# Mutating a minibinder against Brachyspira HPr

Target, the phosphocarrier protein HPr of the Brachyspira phosphotransferase system: MTLTNVVTIKSKNGMHLRPAGVLSQISSKSAYSNIGIFLLYNGVRADAKSVFNIMGLGAFQGANLILEIEYEDGMENAAKEAEKELLDFFEEGYIYAEVPEED

Starting binder, 75 residues: NIKLSPEELEELFRVRIDFEDFLKELAEKGEEVGEGLKKDFKKMYDILDKVLNGEELSDSEIELFKIFRRAAKNF

Folding the sequences together gives this model.
Amino acid sequence: MTLTNVVTIKSKNGMHLRPAGVLSQISSKSAYSNIGIFLLYNGVRADAKSVFNIMGLGAFQGANLILEIEYEDGMENAAKEAEKELLDFFEEGYIYAEVPEED
Amino acid sequence: NIKLSPEELEELFRVRIDFEDFLKELAEKGEEVGEGLKKDFKKMYDILDKVLNGEELSDSEIELFKIFRRAAKNF
């Protein structure tokens, strides 16, 4: 069973270490240990639980990715929680990824 | 027999600095660092340490370095 969403990179510097690190932290929560979380871009499918997989996508600002959440029966609540949290992450523009100063 | 060029070393150092800054920010906020992120940072740090000490990289470390380099180029 799969949840699918289109997400957009809002960060000025694309999917670099900090937004990728925050994303992998979210994806690696124990509540989500039994679901698959993936980002698809340019024919590459990255495991969103790995910061280096995410960074390797090469997604820049404005890039559209497919967020895929795969789960088995009984994991719908975890999958929907991950979907909400991950969509919020992308919509908020990677708050942790922005420079603390607005320079 | 894998040897890092000066450019590769610079890229690896930049990735490490960003990683260190990110981990410091999590600690300053009182946030727990996830195990996946800790493992990734340790792997990167161990590779850099080996290069600085003149040690050779294992096959798995070479593959991980290739991922680092690709990821660093995307900055």
């Amino acid at each position: 069973m799969t949840l699918t969403n289109v997400v957009t990179i809002k960060s000025k510097n694309g999917m670099h270490l900090r937004p990728a690190g925050v994303l992998s932290q979210i994806s690696s929560k124990s509540a989500y240990s039994n679901i698959g979380i993936f980002l698809l871009y340019n024919g590459v499918r990255a495991d969103a639980k790995s910061v280096f997989n995410i960074m390797g996508l090469g997604a820049f600002q404005g890039a559209n990715l497919i967020l895929e959440i795969e789960y088995e029966d009984g994991m719908e609540n975890a999958a929907k929680e991950a979907e909400k949290e991950l969509l919020d992450f992308f919509e908020e523009g990677y708050i942790y990824a922005e420079v603390p100063e607005e320079d | 027999n894998i040897k890092l060029s000066p450019e590769e070393l610079e890229e690896l150092f930049r990735v490490r600095i960003d990683f260190e800054d990110f981990l410091k920010e999590l600690a300053e906020k009182g946030e727990e660092v996830g195990e996946g992120l800790k493992k990734d940072f340790k792997k990167m740090y161990d590779i850099l340490d080996k290069v600085l000490n003149g040690e050779e990289l294992s096959d798995s470390e070479i593959e991980l370095f290739k991922i680092f380099r690709r990821a660093a180029k995307n900055f």

The site on HPr included a helical stretch bearing Leu17, Arg18, Gly21, Val22 and Gln25, a largely nonpolar patch of Val51, Phe52, Met55 and Gly56, and Tyr96 near the C-terminus. All complexes here were modeled, and the binding outcomes were predicted from them rather than measured.

Each round mutated the baseline, the best binder so far, and was compared with it.

## Round 1: Leu26Phe, Glu32Lys, Leu37Gly, Phe68Leu

The starting binder, whose placement on HPr was uncertain, received phenylalanine in place of Leu26, lysine in place of Glu32, glycine in place of Leu37 and leucine in place of Phe68. For these mutations, the model expected binding to fall. Placement remained uncertain, although glycine may have destabilized helix 2.

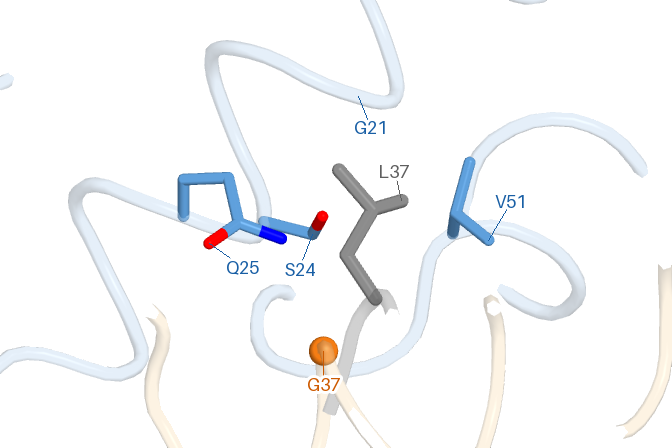
Glycine in place of Leu37, with the old side chain gray, the new residue orange, and target Gly21, Ser24, Gln25 and Val51 blue. Throughout, dashed lines are the polar contacts of just the one model drawn; the text follows the consensus of the predictions, so the two can differ.

## Round 2: Asp40Met, Leu64Trp

Methionine went in place of Asp40 in helix 2, and tryptophan in place of Leu64 in helix 3. Predicted binding afterward was weaker. Neither design offered reliable contacts to explain why.

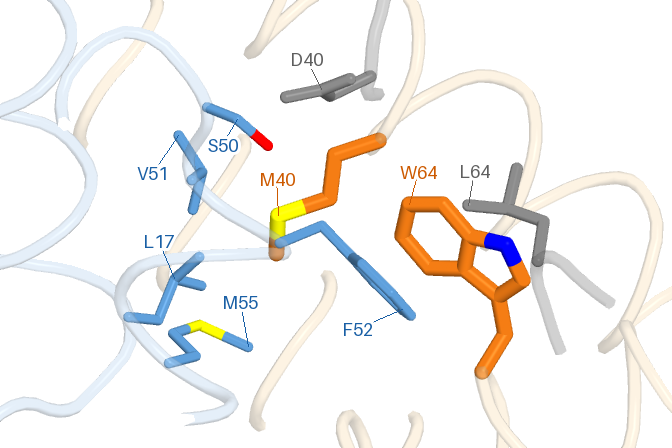
Methionine in place of Asp40 and tryptophan in place of Leu64, with target Val51, Phe52 and Met55.

## Round 3: Glu31Arg, Asp40Pro

With arginine in place of loop residue Glu31 and proline in place of Asp40, the binder was expected to bind less tightly. Its contacts were still unresolved, but proline could have disrupted helix 2. The starting design remained the baseline.

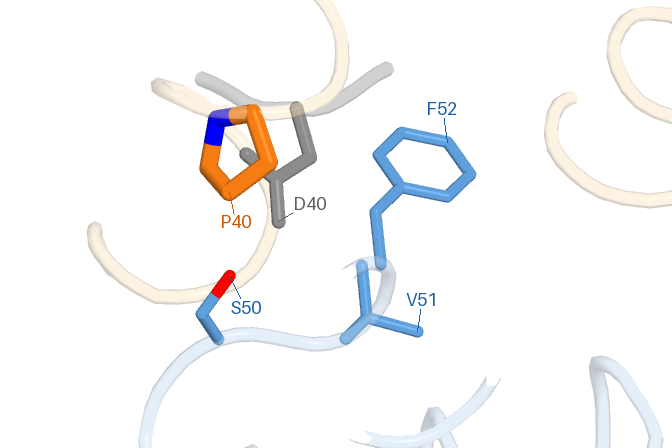
Proline in place of Asp40, with target Ser50, Val51 and Phe52.

## Round 4: Glu32Val, Gly36Gln

Valine went in place of loop residue Glu32, and glutamine in place of Gly36 in helix 2. The model expected binding to rise, and both were kept.

The binder now had a defined position: Val32 made a backbone hydrogen bond to target Gln25, and Gln36 brushed target Ser28 and Lys49. Replacing a flexible glycine may have steadied the helix, though neither mutation was tested alone.

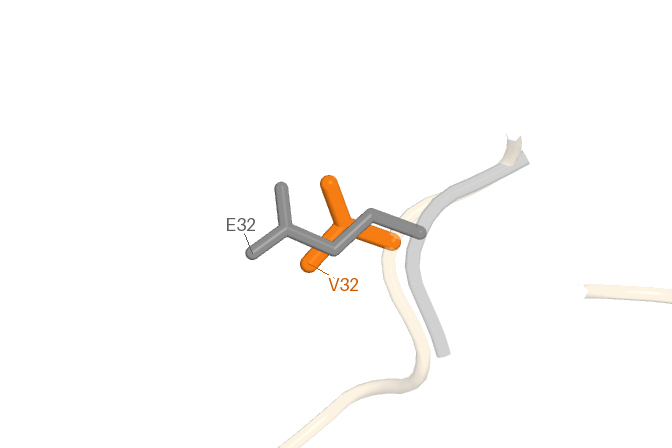
Valine in place of Glu32, with no target residue near enough to draw.

## Round 5: Ile67Thr, Arg70Gly

Helix 3 received threonine in place of Ile67, which rested against target Phe52, and glycine in place of Arg70, which lay against target Gly56 and hydrogen-bonded to its backbone. Predicted binding was much weaker. The model could no longer place the binder reliably, plausibly because both attachments had been cut back.

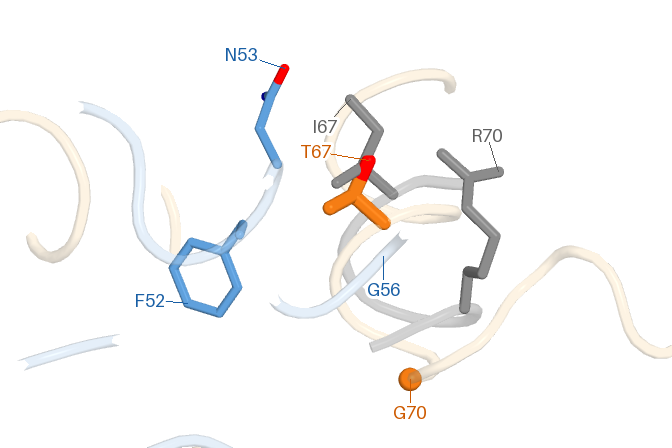
Threonine in place of Ile67 and glycine in place of Arg70, overlaid on the earlier pose, with target Phe52, Asn53 and Gly56.

## Round 6: Leu26Tyr, Lys29Ala

Helix 1 took tyrosine in place of Leu26, which grazed target Gln25 and Tyr96, and alanine in place of Lys29, which leaned on that same Tyr96. The binder was expected to bind less tightly. No dependable complex emerged, leaving the cause unclear.

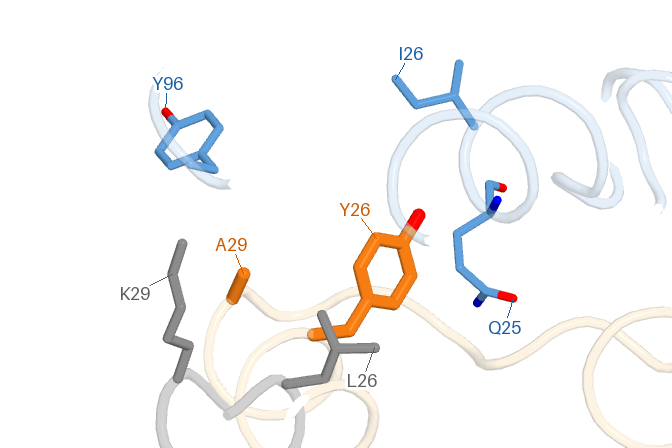
Tyrosine in place of Leu26 and alanine in place of Lys29, with target Gln25, Ile26 and Tyr96.

## Round 7: Val15Phe, Glu31Val

Phenylalanine went in place of Val15, which met target Phe52 from helix 1, and valine in place of Glu31, which had no consistent partner. The model expected binding to rise, and this became the baseline.

Phe15 spanned target Leu17, Phe52 and Met55, while binder Phe22 also gained contact with Leu17. Val31 only skimmed target Gln25 and Tyr96. The larger ring probably covered more nonpolar surface, but its contribution was not isolated.

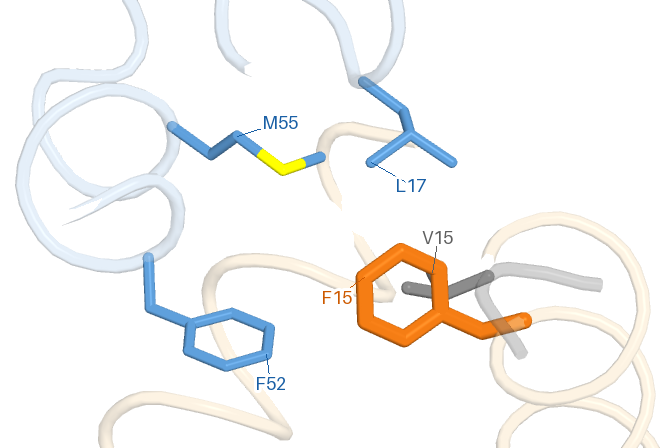
Phenylalanine in place of Val15, with target Leu17, Phe52 and Met55.

## Round 8: Lys29Arg, Leu37Val

Arginine went in place of Lys29, still against target Tyr96, and valine in place of Leu37, which packed against target Gln25 and Val51. Computed binding was much weaker, and the binder's position became uncertain. Valine, shorter and less suited to helices, may have failed to bridge those two residues.

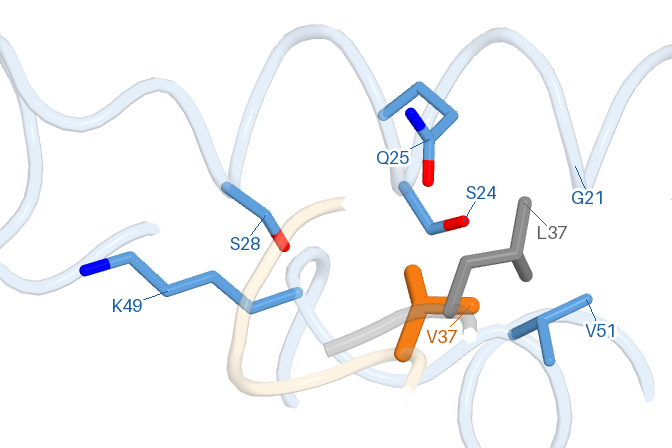
Valine in place of Leu37, with target residues including Gln25 and Val51.

## Round 9: Glu56Lys, Ser60Glu

Lysine went in place of loop residue Glu56, and glutamate in place of Ser60 in helix 3. Neither original consistently touched HPr. The binder was expected to bind about as tightly, probably because the replacements also stayed clear of the interface. The baseline was unchanged.

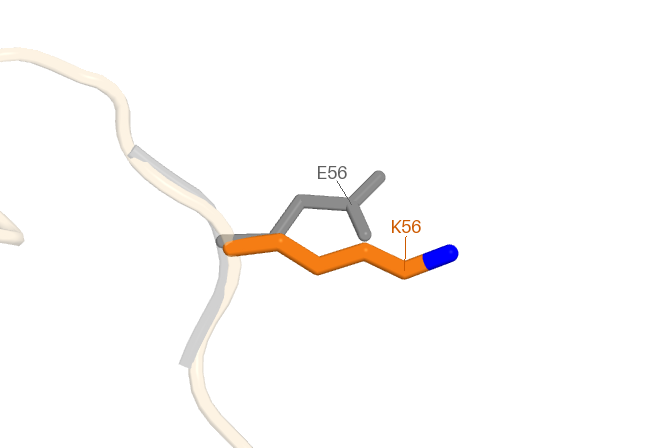
Lysine in place of Glu56, with no target residue within drawing range.

## Round 10: Lys29Arg, Ala71Asn

Arginine in place of Lys29, the neighbor of target Tyr96, was paired with asparagine in place of Ala71, which sat against target Met55 from helix 3. The model expected binding to fall sharply.

Arg29 only grazed target Glu98, while Asn71 still met Met55. Binder Leu64 gained target Phe52, but binder Phe15, Phe19 and Phe22 lost packing against target Phe52, Val51 and Leu17, respectively. A polar amide beside methionine may have unsettled the hydrophobic interface.

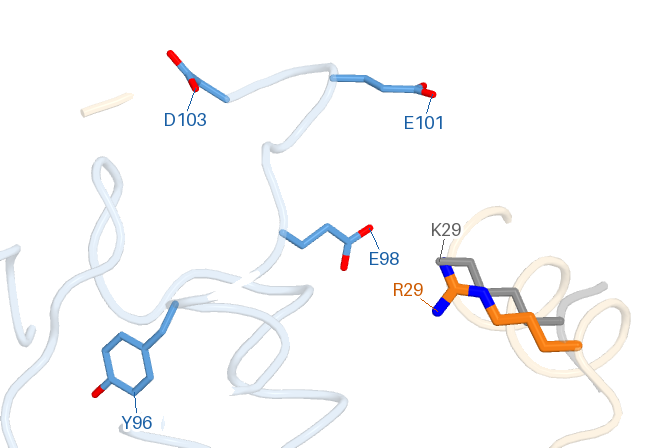
Arginine in place of Lys29, with target Tyr96, Glu98, Glu101 and Asp103.

## Round 11: Phe22His, Phe75Leu

Histidine went in place of Phe22, which covered target Leu17, Arg18, Gly21 and Val22, and leucine in place of terminal Phe75, which brushed target His16 and Met55. Predicted binding was much weaker, with no reliable placement. Phe22's broad contact made it the likelier loss, since histidine is smaller and more polar.

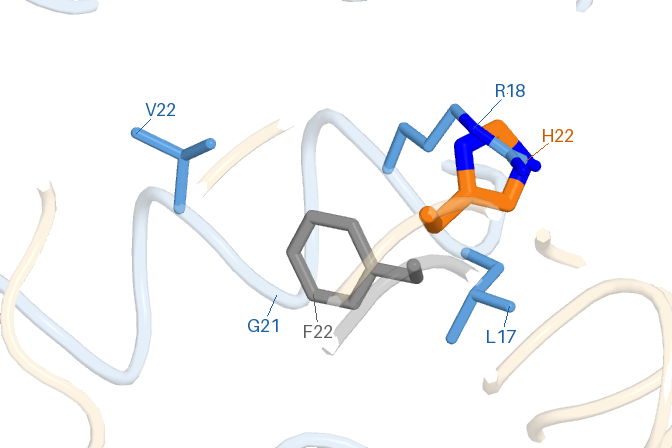
Histidine in place of Phe22, overlaid on the earlier pose, with target Leu17, Arg18, Gly21 and Val22.

## Round 12: Asn1Gln, Glu11Arg, Gly34Ser, Ile62Lys

The binder received glutamine in place of Asn1, arginine in place of Glu11, serine in place of Gly34 and lysine in place of Ile62. Only loop residue Gly34 had engaged HPr, through a backbone hydrogen bond to target Gln25. The binder was expected to bind more tightly, and all four were carried forward.

Ser34 kept that bond and added another to Gln25, a plausible but unisolated source of the gain, as the other three made no lasting contact. Elsewhere, binder Ile67 gained target Met55 and Gly56, while binder Phe19, Phe22 and Ala71 lost some packing.

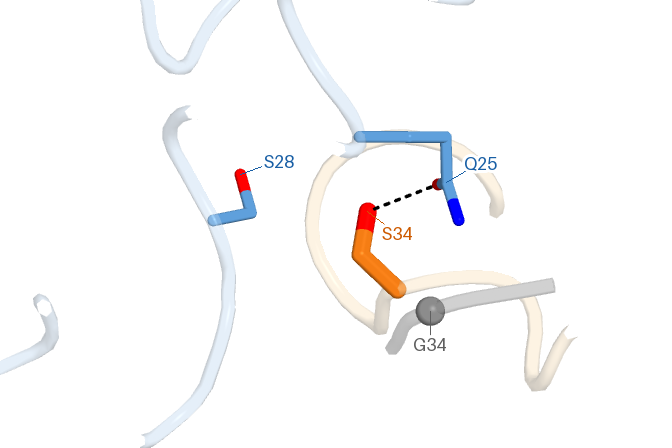
Serine in place of Gly34, with target Gln25 and Ser28.

## Round 13: Phe15Leu, Asp18Ser, Glu25Ala, Ala71Phe

Leucine went in place of Phe15, serine in place of Asp18, alanine in place of Glu25 and phenylalanine in place of Ala71. Phe15 had covered target Leu17 and Met55, both acids had formed salt bridges with target Arg18, and Ala71 had skimmed Met55. The model expected binding to fall.

Leu15 and Ser18 only brushed Leu17, and both salt bridges disappeared. Phe71 settled against target His16 and Met55, apparently too little compensation.

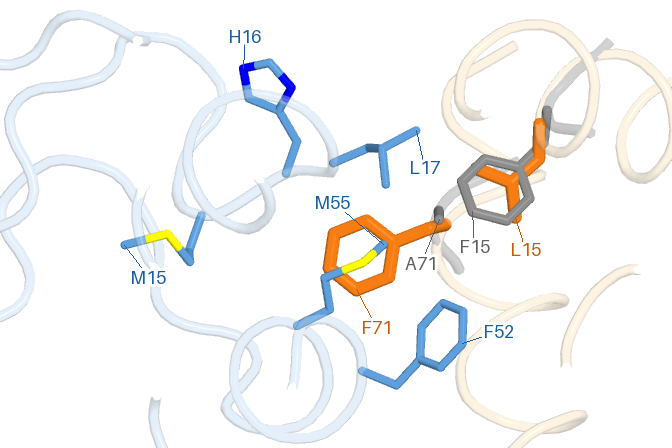
Leucine in place of Phe15 and phenylalanine in place of Ala71, with target His16, Leu17, Phe52 and Met55.

## Round 14: Phe15Ala, Val33Leu, Gln36Ile, Asp46Ser

Alanine went in place of Phe15, leucine in place of Val33, isoleucine in place of Gln36 and serine in place of Asp46. Only Phe15 had made substantial contact, with target Leu17 and Met55. Modeled binding afterward was much weaker.

Ala15 no longer reached HPr, and binder Asp18 lost its salt bridge to target Arg18. These losses seemingly outweighed additions such as Ile36 against target Lys49.

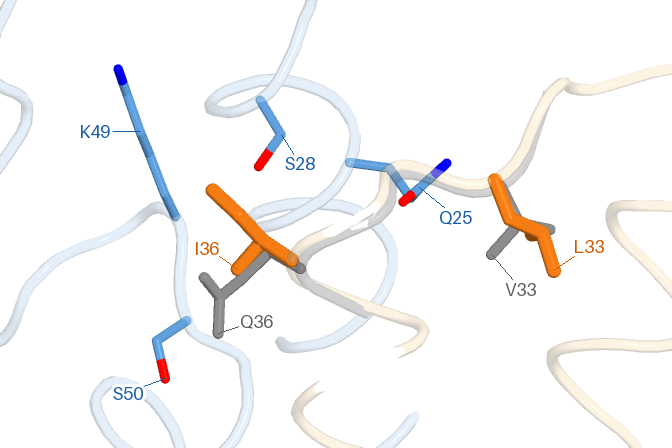
Isoleucine in place of Gln36 and leucine in place of Val33, with target Gln25, Ser28, Lys49 and Ser50.

## Round 15: Phe15Gly, Phe19Leu, Val33Leu, Arg70Glu

This round put glycine in place of Phe15, leucine in place of both Phe19 and Val33, and glutamate in place of Arg70. The rings had together covered target Leu17, Phe52 and Met55, while the others touched HPr lightly. The binder was expected to bind far less tightly. It lacked a clear position, probably reflecting the loss of aromatic bulk from helix 1.

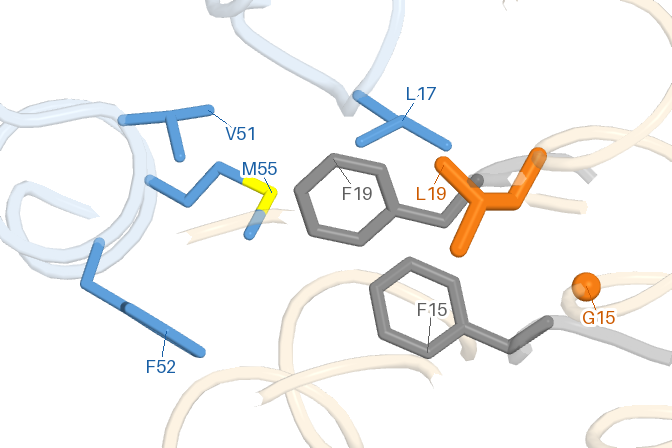
Leucine in place of Phe19 and glycine in place of Phe15, with target Leu17, Val51, Phe52 and Met55.

## Round 16: Leu4Val, Lys29Arg

Valine went in place of Leu4, a loop residue outside the interface, and arginine in place of Lys29, which by now only grazed target Glu101. The model expected binding to rise, and both joined the baseline.

Val4 stayed clear, and Arg29 lightly touched target Tyr96, Val99 and Pro100. Binder Phe22 regained target Leu17, while binder Ile67 lost target Met55. These shifts did not clearly explain the gain. Arg29's poor results in rounds 8 and 10 may have reflected its companion mutations or the earlier baseline.

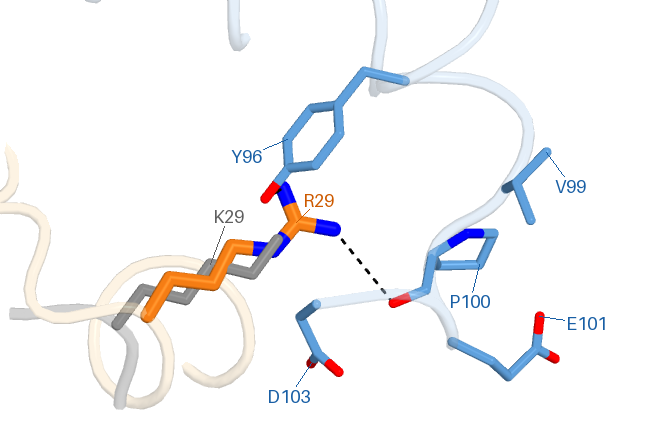
Arginine in place of Lys29, with target Tyr96, Val99, Pro100 and Glu101.

## Round 17: Asp18Gln, Val33Gln, Leu64Val, Ile67Gln

Glutamine went in place of Asp18, Val33 and Ile67, and valine in place of Leu64. Asp18 had paired with target Arg18, Val33 had brushed target Gln25, and Leu64 and Ile67 had pressed against target Phe52. Predicted binding was much weaker.

Gln18 formed no salt bridge, Val64 lost contact, and Gln67 only skimmed target Phe52 and Asn53. Lost charge pairing and lost packing probably both contributed.

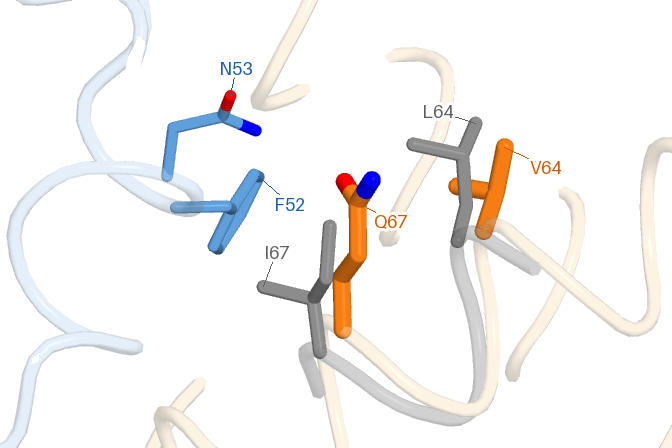
Glutamine in place of Ile67 and valine in place of Leu64, with the old binder overlaid on the new pose beside target Phe52 and Asn53.

## The final design and what HPr wants

The best design came from round 16 and was predicted to bind far better than the start: QIKVSPEELERLFRFRIDFEDFLKELAERGVVVSEQLKKDFKKMYDILDKVLNGEELSDSEKELFKIFRRAAKNF

It carried Gln1, Val4, Arg11, Phe15, Arg29, Val31, Val32, Ser34, Gln36 and Lys62.

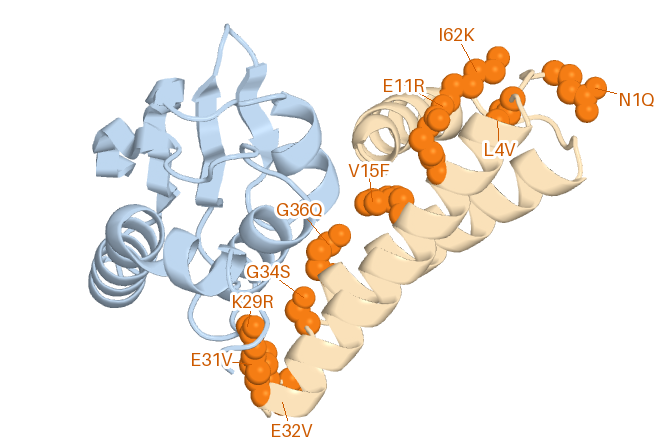
The final complex, with the target pale blue, the binder pale orange and the mutated side chains as orange spheres.

The predictions favored large aromatic side chains at binder positions 15, 19 and 22, clustered on target Leu17, with the first two also reaching target Phe52. The binder's nonpolar Met44, Leu64, Ile67 and Phe68 surrounded that ring, and its Leu37 bridged target Gln25 and Val51.

Around this core, they favored acids at binder positions 18 and 25 for target Arg18, and hydrogen bonds from loop residues Val32 and Ser34 to target Gln25. Binder Asp40 and Arg70 bonded to the target backbone at Val51 and Gly56, respectively.

Mutations always came in groups, so individual roles remained inferences. On that evidence, the predictions favored avoiding smaller or more polar core residues, neutral replacements for the acids facing target Arg18, and new glycines or prolines within helices.